# Antibody Fv design against splicing factor U2af large subunit A

The target was splicing factor U2af large subunit A from Noccaea caerulescens, possibly a single domain of it.

Target sequence: MHARRLHVSRLPPTASVLSLASFFNGAMLAVGGTTGAVVSVCIDFIKKYALVEMRTVEEAKAVMLLDGLSFEGYPVVVRRPRDFNHYAA

Starting Fv, numbered sequentially along each chain: VH: QVQLVQSGAEVKKPGSSVKVSCKASGYIFLLSNIHWVRQAPGQGLEWMGWILIFLDETQYNEKFKGRVTITADKSTSTAYMELSSLRSEDTAVYYCARLTHSSGYWGQGTTVTVSS VL: DIQMTQSPSSLSASVGDRVTITCKASQNIDNELAWYQQKPGKAPKSLISSASTLQSGVPSRFSGSGSGTDFTLTISSLQPEDFATYFCQQDYTSRYTFGQGTKVEIK

Predicted complex (target, then binder):
């Protein structure tokens, strides 16, 4: 499932499961996708990051393009999960 | 190839307005912030604001709040910056830019000269 | 807003010199610091992202370091094409701010 997961950081204090899901789903709809692209969002409020799981690998690749976009005033950081990148190296 | 192509140079009188265009190509326009940054002669770079295209959401530098309006036309992949009530100190090169954490793509710049 | 202060404002150097430019943020910005090179009449060109990540096509003589509030751009052996103005920029928030610039001139 690592191929469908994204590590999202630089979260604003206002970030929530709903606001992150809405942002990612809204982006996918804008480029011709369908509803329900985001399967789950898990926020670690202590370490200030989220794990976002997309419905498909293709959608996960697409949302890598959200890196640096302003999410509630913060240029969000979108990366592959550490364990995904670690094994690929 | 990411390209940002801006409209040509303008000479304006104090009190008028200018609208600079920025046509984007080579990437998904809807999934971008377009920033506007200006540079007065011999001066540094000054951030004016941004638009997040797919949400039509903007934020402005308070210095320009009330005089700057940033818009986009999704059908032509073009962003616009309009600066009103021009003053001589608004004489500068105006850039549009697509800035991410890993790269920065800049338009060629648009020289706006405000002469009294 | 987050102020970015560069030093020096200008410097003179010879080809082959090691050049060091510093940038100080008014608050912690983690590693969210970019460096740009700008030549007269041209748009800025990205050199370094995330404080230390060299951009594609940028020569390895350029390097960046630092985190928190203090950052450094280093040119290990200055070349003729490196005479330009260098800017730092924070992207910690979407309200971007730039250092005032450092002009590197030929001695």
């Amino acid at each position: 499932m690592h191929a469908r997961r994204l590590h999202v950081s630089r979260l604003p204090p206002t970030a929530s499961v709903l606001s992150l899901a809405s942002f990612f789903n809204g982006a996918m709809l804008a480029v011709g996708g369908t509803t329900g692209a985001v399967v789950s969002v898990c926020i670690d409020f202590i370490k200030k990051y989220a794990l976002v799981e997309m419905r498909t690998v293709e959608e996960a690749k697409a949302v890598m393009l959200l890196d640096g976009l302003s999410f509630e005033g913060y240029p969000v950081v979108v990366r592959r999960p550490r364990d995904f990148n670690h094994y690929a190296a | 190839q990411v390209q940002l192509v801006q409209s040509g140079a303008e000479v304006k009188k104090p009190g008028s307005s200018v609208k600079v265009s920025c046509k984007a190509s080579g990437y998904i326009f809807l999934l971008s912030n377009i920033h506007w940054v200006r540079q007065a002669p011999g001066q540094g770079l000054e951030w004016m604001g941004w638009i997040l295209i797919f949400l039509d959401e903007t934020q402005y530098n308070e210095k320009f709040k009330g005089r700057v309006t940033i818009t986009a036309d999704k059908s032509t992949s073009t962003a616009y910056m309009e600066l009103s009530s021009l003053r001589s100190e608004d004489t500068a090169v105006y850039y549009c830019a697509r800035l991410t954490h890993s790269s920065g793509y800049w338009g060629q710049g648009t020289t706006v000269t405000v002469s009294s | 807003d987050i102020q970015m202060t560069q030093s020096p404002s200008s410097l003179s150097a010879s080809v082959g010199d090691r050049v060091t430019i510093t940038c100080k943020a008014s608050q912690n910005i983690d590693n969210e610091l970019a460096w740009y090179q700008q030549k007269p009449g041209k748009a800025p060109k990205s050199l370094i992202s995330s404080a230390s990540t060299l951009q594609s096509g940028v020569p390895s003589r350029f390097s960046g370091s630092g985190s928190g509030t203090d950052f450094t751009l280093t040119i290990s052996s200055l070349q003729p094409e490196d005479f330009a103005t260098y800017f730092c920029q924070q992207d910690y928030t979407s309200r971007y701010t730039f250092g005032q610039g450092t002009k590197v001139e030929i001695k």

All structures and binding effects here came from computation, and none was measured.

## Round 1: heavy-chain L30Y

Heavy-chain L30Y was predicted to bind worse than the starting design. In CDR-H1, Leu30 had only grazed target Ala30 and Val31, whereas tyrosine lay firmly against both. The closer contact did not explain the loss.

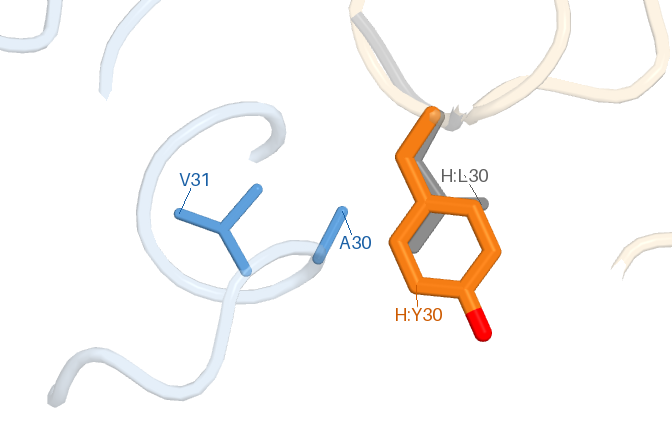
Heavy-chain L30Y beside target Ala30 and Val31, with the old side chain gray, the new one orange and target residues blue. The close-ups each come from a single predicted structure, whose polar contacts are dashed; only those that persist from model to model count as bonds in the text.

## Round 2: heavy-chain L30N + N33S + L55P, light-chain Y92M

Heavy-chain L30N + N33S + L55P with light-chain Y92M was predicted to bind far worse. Heavy-chain Asn30 gained a hydrogen bond to the target's Ala30 backbone, but Ser33 lost asparagine's hydrogen bonds to target Ser70, and Pro55 lost leucine's contact with target Phe23. Light-chain Met92 gave up tyrosine's contact with target Arg10. The blame could not be assigned to any one change.

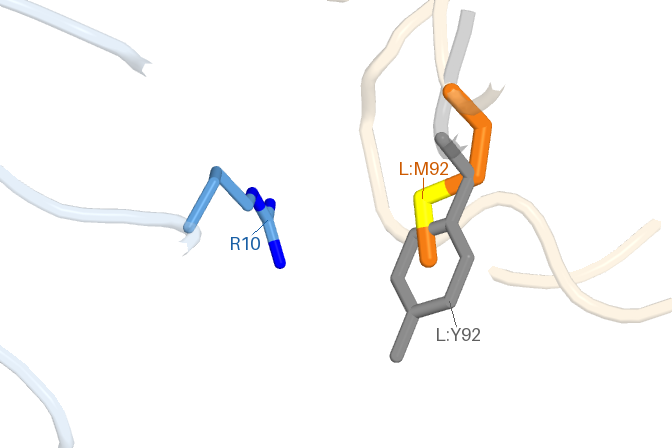
Light-chain Y92M with target Arg10.

## Round 3: heavy-chain N33E

With heavy-chain N33E, the Fv was predicted to bind better, and it became the current lead. Like asparagine, this CDR-H1 glutamate hydrogen-bonded to the backbone and side chain of target Ser70, and it also nestled against that residue. Its extra length probably gave a closer fit to the target strand. Elsewhere, light-chain Asn31 gained a hydrogen bond to target Arg10, while light-chain Tyr92 slipped away from it.

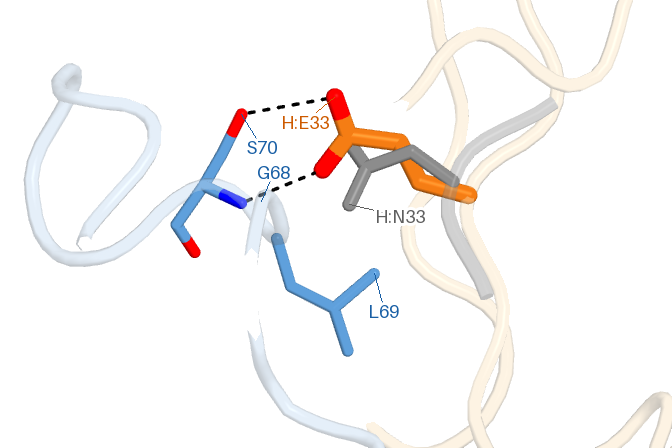
Heavy-chain N33E beside target Gly68, Leu69 and Ser70.

## Round 4: heavy-chain L55D

Heavy-chain L55D was predicted to bind worse than the current lead. Leu55 in CDR-H2 had rested on Phe23 of a target helix, but aspartate made no lasting contact. A short, charged side chain was probably a poor partner for that aromatic ring.

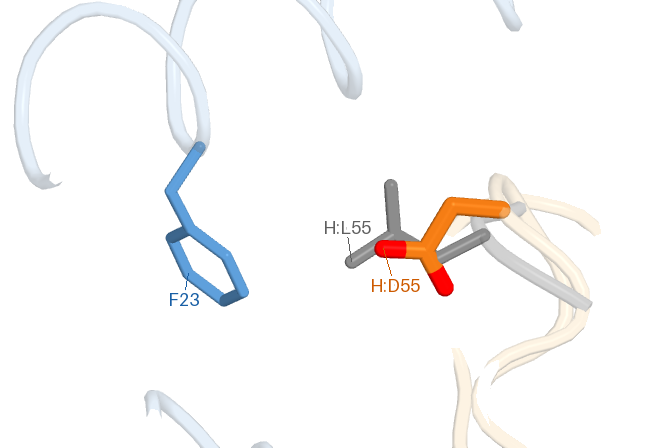
Heavy-chain L55D near target Phe23.

## Round 5: light-chain D30F

Predicted binding stayed about the same with light-chain D30F, so it was not kept. The CDR-L1 aspartate had formed a salt bridge with target Arg10, while phenylalanine simply lay against the arginine. That contact, along with a new one between light-chain Tyr92 and target Tyr74, may have offset the lost charge pairing.

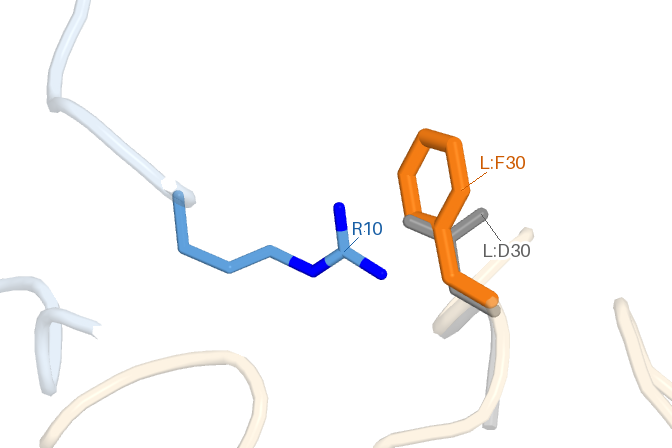
Light-chain D30F beside target Arg10.

## Round 6: light-chain E32R

The light-chain E32R variant was predicted to bind better and became the current lead. In CDR-L1, arginine still touched target Arg10, but replaced glutamate's salt bridge with a normally unfavorable pairing of positive charges. Meanwhile, heavy-chain His101 gained a hydrogen bond to target Asp67 and left target Gly68 and Pro75. The contacts offered no clear reason for the gain.

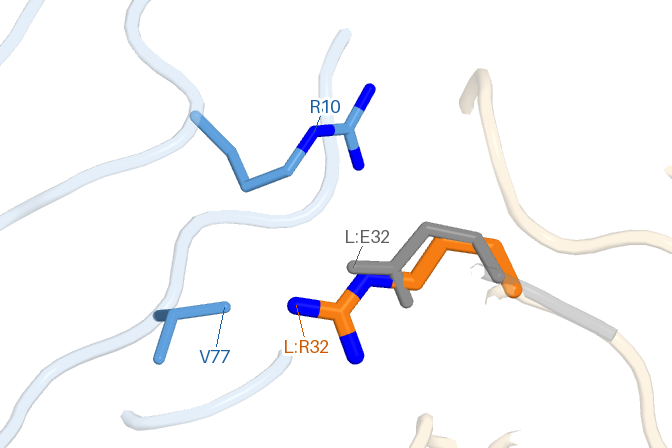
Light-chain E32R with target Arg10 and Val77.

## Round 7: heavy-chain L52F

Heavy-chain L52F was predicted to bind far worse. Leu52 in CDR-H2 had sat against target Phe23 and Leu69, but the variant could not be reliably placed on the target. A larger, rigid ring may have suited that hydrophobic spot less well than leucine.

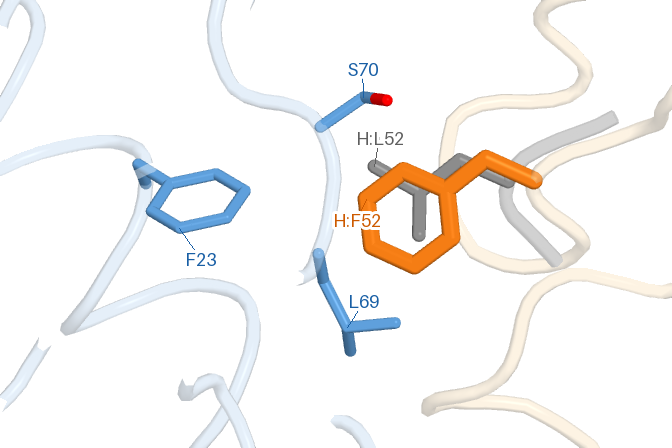
Heavy-chain L52F near target Phe23, Leu69 and Ser70.

## Round 8: heavy-chain T100P

Heavy-chain T100P made little difference to predicted binding and was set aside. Threonine in CDR-H3 had leaned on target Gly68, whereas proline only skimmed it and Asp67. Neighboring heavy-chain His101 lost its hold on target Asp67 and Val77, suggesting some tolerance in how this loop met the target.

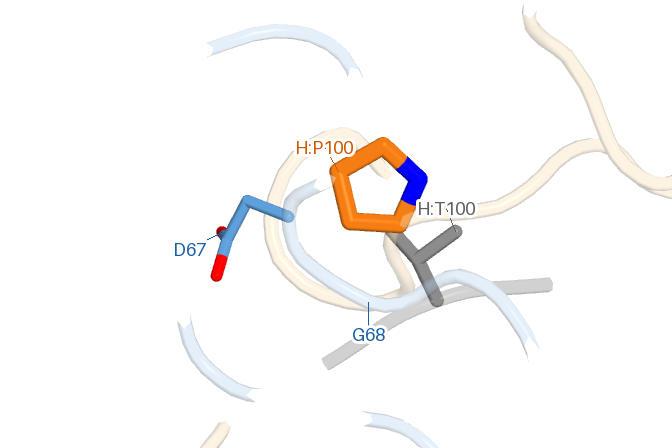
Heavy-chain T100P near target Asp67 and Gly68.

## Round 9: heavy-chain E33H + F54L, light-chain R32K + Y92H

The Fv carrying heavy-chain E33H + F54L and light-chain R32K + Y92H was predicted to bind far worse. In the current lead, heavy-chain Glu33 bonded to target Ser70, heavy-chain Phe54 covered the target helix at Phe23, Gly26, Ala27 and Ala30, and both light-chain residues met target Arg10. No dependable binding arrangement emerged after the changes, and their separate effects remained unknown.

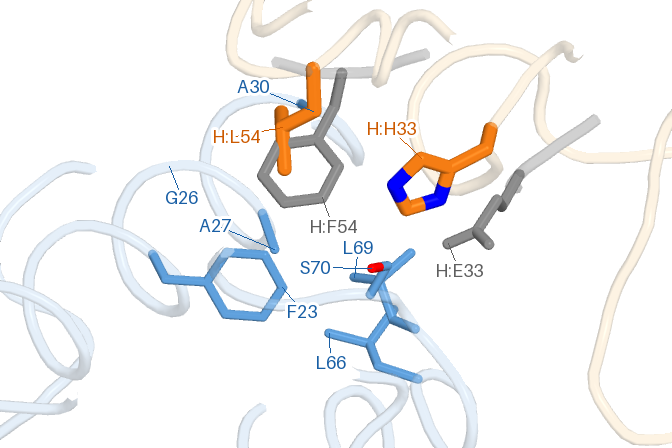
Heavy-chain F54L + E33H with target residues including Phe23, Ala27, Ala30 and Ser70.

## Round 10: light-chain D91S

With light-chain D91S, predicted binding was essentially unchanged, and the current lead stayed. Asp91 in CDR-L3 had only brushed target Arg10 and Pro75, and serine brushed just Pro75. There was probably little interaction to lose.

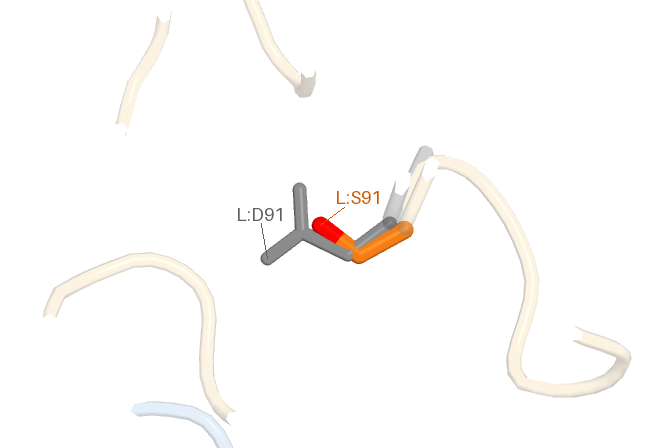
Light-chain D91S, with no target residue near enough to be drawn.

## Round 11: heavy-chain L31I, light-chain D30K + Y92F + Y96E

Combining heavy-chain L31I with light-chain D30K + Y92F + Y96E gave a design predicted to bind far worse. Heavy-chain Leu31 had fitted against target Ala27, Val31 and Leu65. Light-chain Tyr92 had engaged target Arg10, while light-chain Asp30 and Tyr96 made only glancing contacts. The variant's placement was uncertain. Isoleucine's different branching or lysine's charge near Arg10 might have contributed, but neither was tested alone.

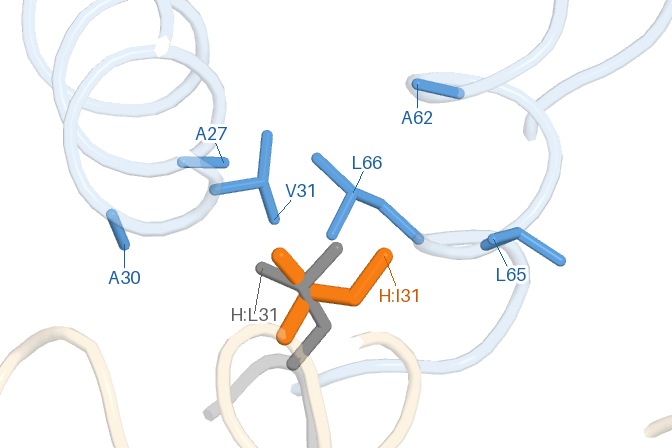
Heavy-chain L31I near target residues including Ala27, Val31, Leu65 and Leu66.

## Round 12: heavy-chain I28V + S102R, light-chain R32M + D91L

Heavy-chain I28V + S102R with light-chain R32M + D91L was predicted to bind better, and all were carried forward in the current lead. Heavy-chain Val28 settled against target Leu65, which isoleucine had only skimmed. In CDR-H3, Arg102 formed a salt bridge with target Asp67, which serine had scarcely reached. Light-chain Met32 kept contact with target Arg10 without the like charge, and light-chain Leu91 remained peripheral. Heavy-chain Phe54 also reached target Leu66. Better charge matching and hydrophobic contact plausibly helped, though no single change could be credited.

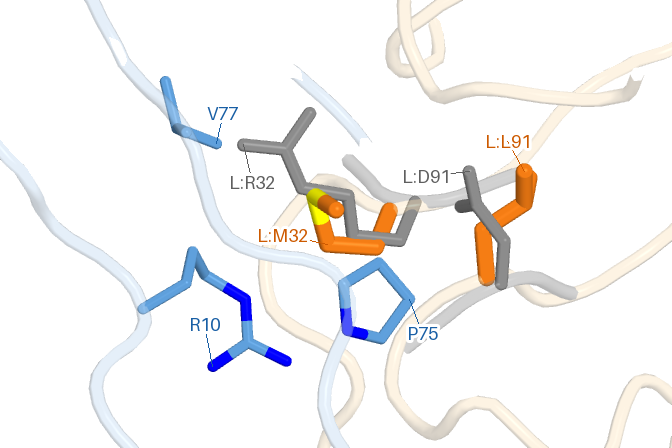
Light-chain R32M + D91L with target Arg10, Pro75 and Val77.

## Round 13: light-chain S94T

Light-chain S94T was predicted to bind about as well as the current lead and was not adopted. Serine in CDR-L3 had hydrogen-bonded to target Ser70 and the backbone of Gly73 and Tyr74. Threonine retained bonding only to Gly73, but nestled against all of these and Pro75. Broader surface contact apparently balanced the lost polar interactions.

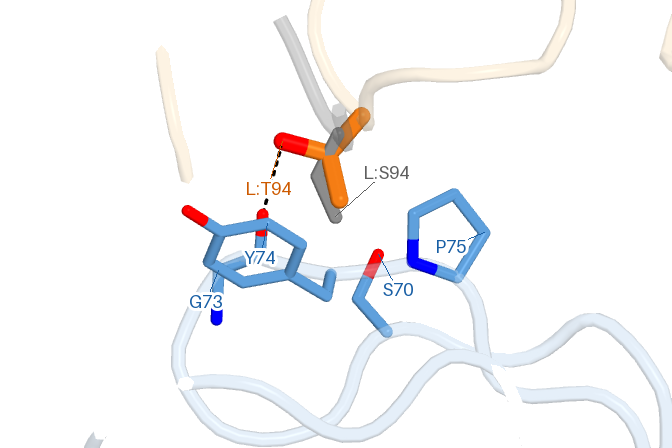
Light-chain S94T among target Ser70, Gly73, Tyr74 and Pro75.

## Round 14: light-chain Y92W

Light-chain Y92W left predicted binding roughly level and was dropped. Like tyrosine, tryptophan lay against target Arg10 and hydrogen-bonded to it through its own backbone, which suggested that either ring would serve. Light-chain Asp30 lost its salt bridge to Arg10 with no evident net cost.

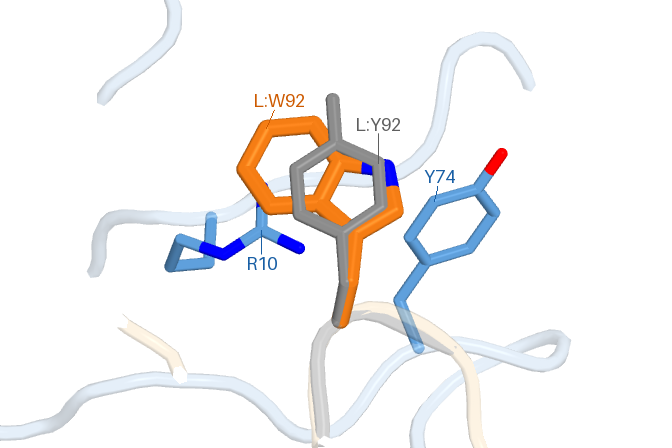
Light-chain Y92W beside target Arg10 and Tyr74.

## Round 15: heavy-chain E33I

After heavy-chain E33I, the Fv was predicted to bind far worse. Glutamate's hydrogen bonds to target Ser70 gave way to a complex that could not be modelled reliably. Isoleucine's side chain could not form such bonds, which probably removed a polar anchor.

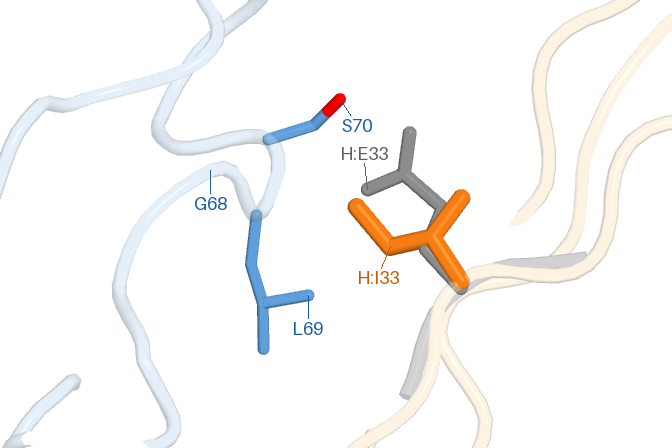
Heavy-chain E33I, overlaid on the earlier design's pose, near target Gly68, Leu69 and Ser70.

## Round 16: heavy-chain L30F + L52F, light-chain D30E + S94T

Heavy-chain L30F + L52F with light-chain D30E + S94T was predicted to bind far worse. Heavy-chain Phe30 pressed closer to target Ala30, and Phe52 kept leucine's contacts with target Phe23 and Leu69, although heavy-chain Phe54 lost target Leu66. Light-chain Glu30 preserved the salt bridge to target Arg10, and Thr94 still bonded to target Ser70 and Gly73. These largely intact contacts did not explain the drop. L52F was a suspect, having fared badly alone.

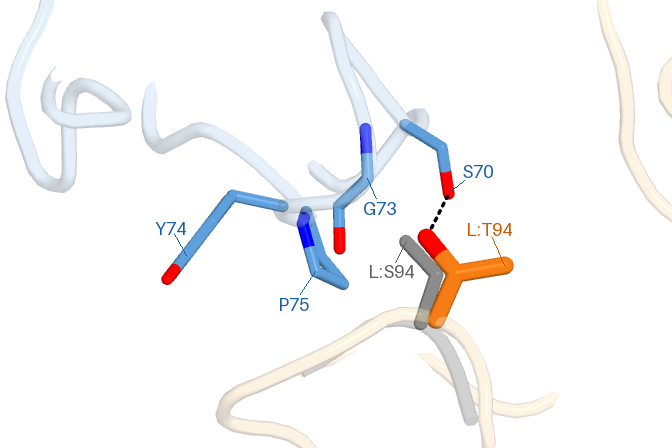
Light-chain S94T beside target Ser70, Gly73, Tyr74 and Pro75.

## The final design

The round 12 design was the best overall. It was predicted to bind far better than the start, with a confidently modelled interface, and carried heavy-chain I28V + N33E + S102R and light-chain E32M + D91L.

Final sequence: VH: QVQLVQSGAEVKKPGSSVKVSCKASGYVFLLSEIHWVRQAPGQGLEWMGWILIFLDETQYNEKFKGRVTITADKSTSTAYMELSSLRSEDTAVYYCARLTHRSGYWGQGTTVTVSS VL: DIQMTQSPSSLSASVGDRVTITCKASQNIDNMLAWYQQKPGKAPKSLISSASTLQSGVPSRFSGSGSGTDFTLTISSLQPEDFATYFCQQLYTSRYTFGQGTKVEIK

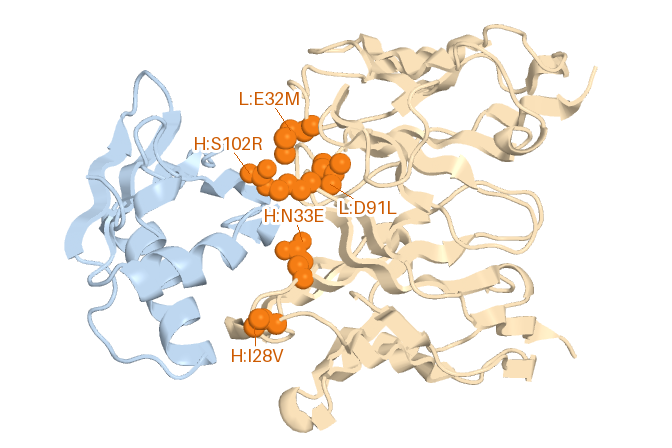
The whole final complex, with the target pale blue, the binder pale orange and side chains that differ from the start as orange spheres.

## What the predictions favored

The predictions favored hydrophobic cover for the target's helices and neighboring strand. Heavy-chain Leu52, Phe54 and Leu55 gathered around target Phe23, while heavy-chain Val28 and Leu31 met target Leu65. Beside this patch, target Ser70 called for a hydrogen-bonding partner at heavy-chain 33, with glutamate the best tried. A small hydroxyl-bearing residue at light-chain 94 suited target Ser70 and Gly73.

At target Asp67, the favored design placed heavy-chain His101 and a positive Arg102, though the arginine was never tested alone. Target Arg10 accepted tyrosine or tryptophan at light-chain 92 and a long side chain such as methionine at light-chain 32. Neither light-chain 30 nor 32 had to be acidic.

The changes to avoid, by these predictions, were phenylalanine at heavy-chain 52, aspartate at heavy-chain 55, isoleucine at heavy-chain 33 and tyrosine at heavy-chain 30, where closer contact still came with worse predicted binding.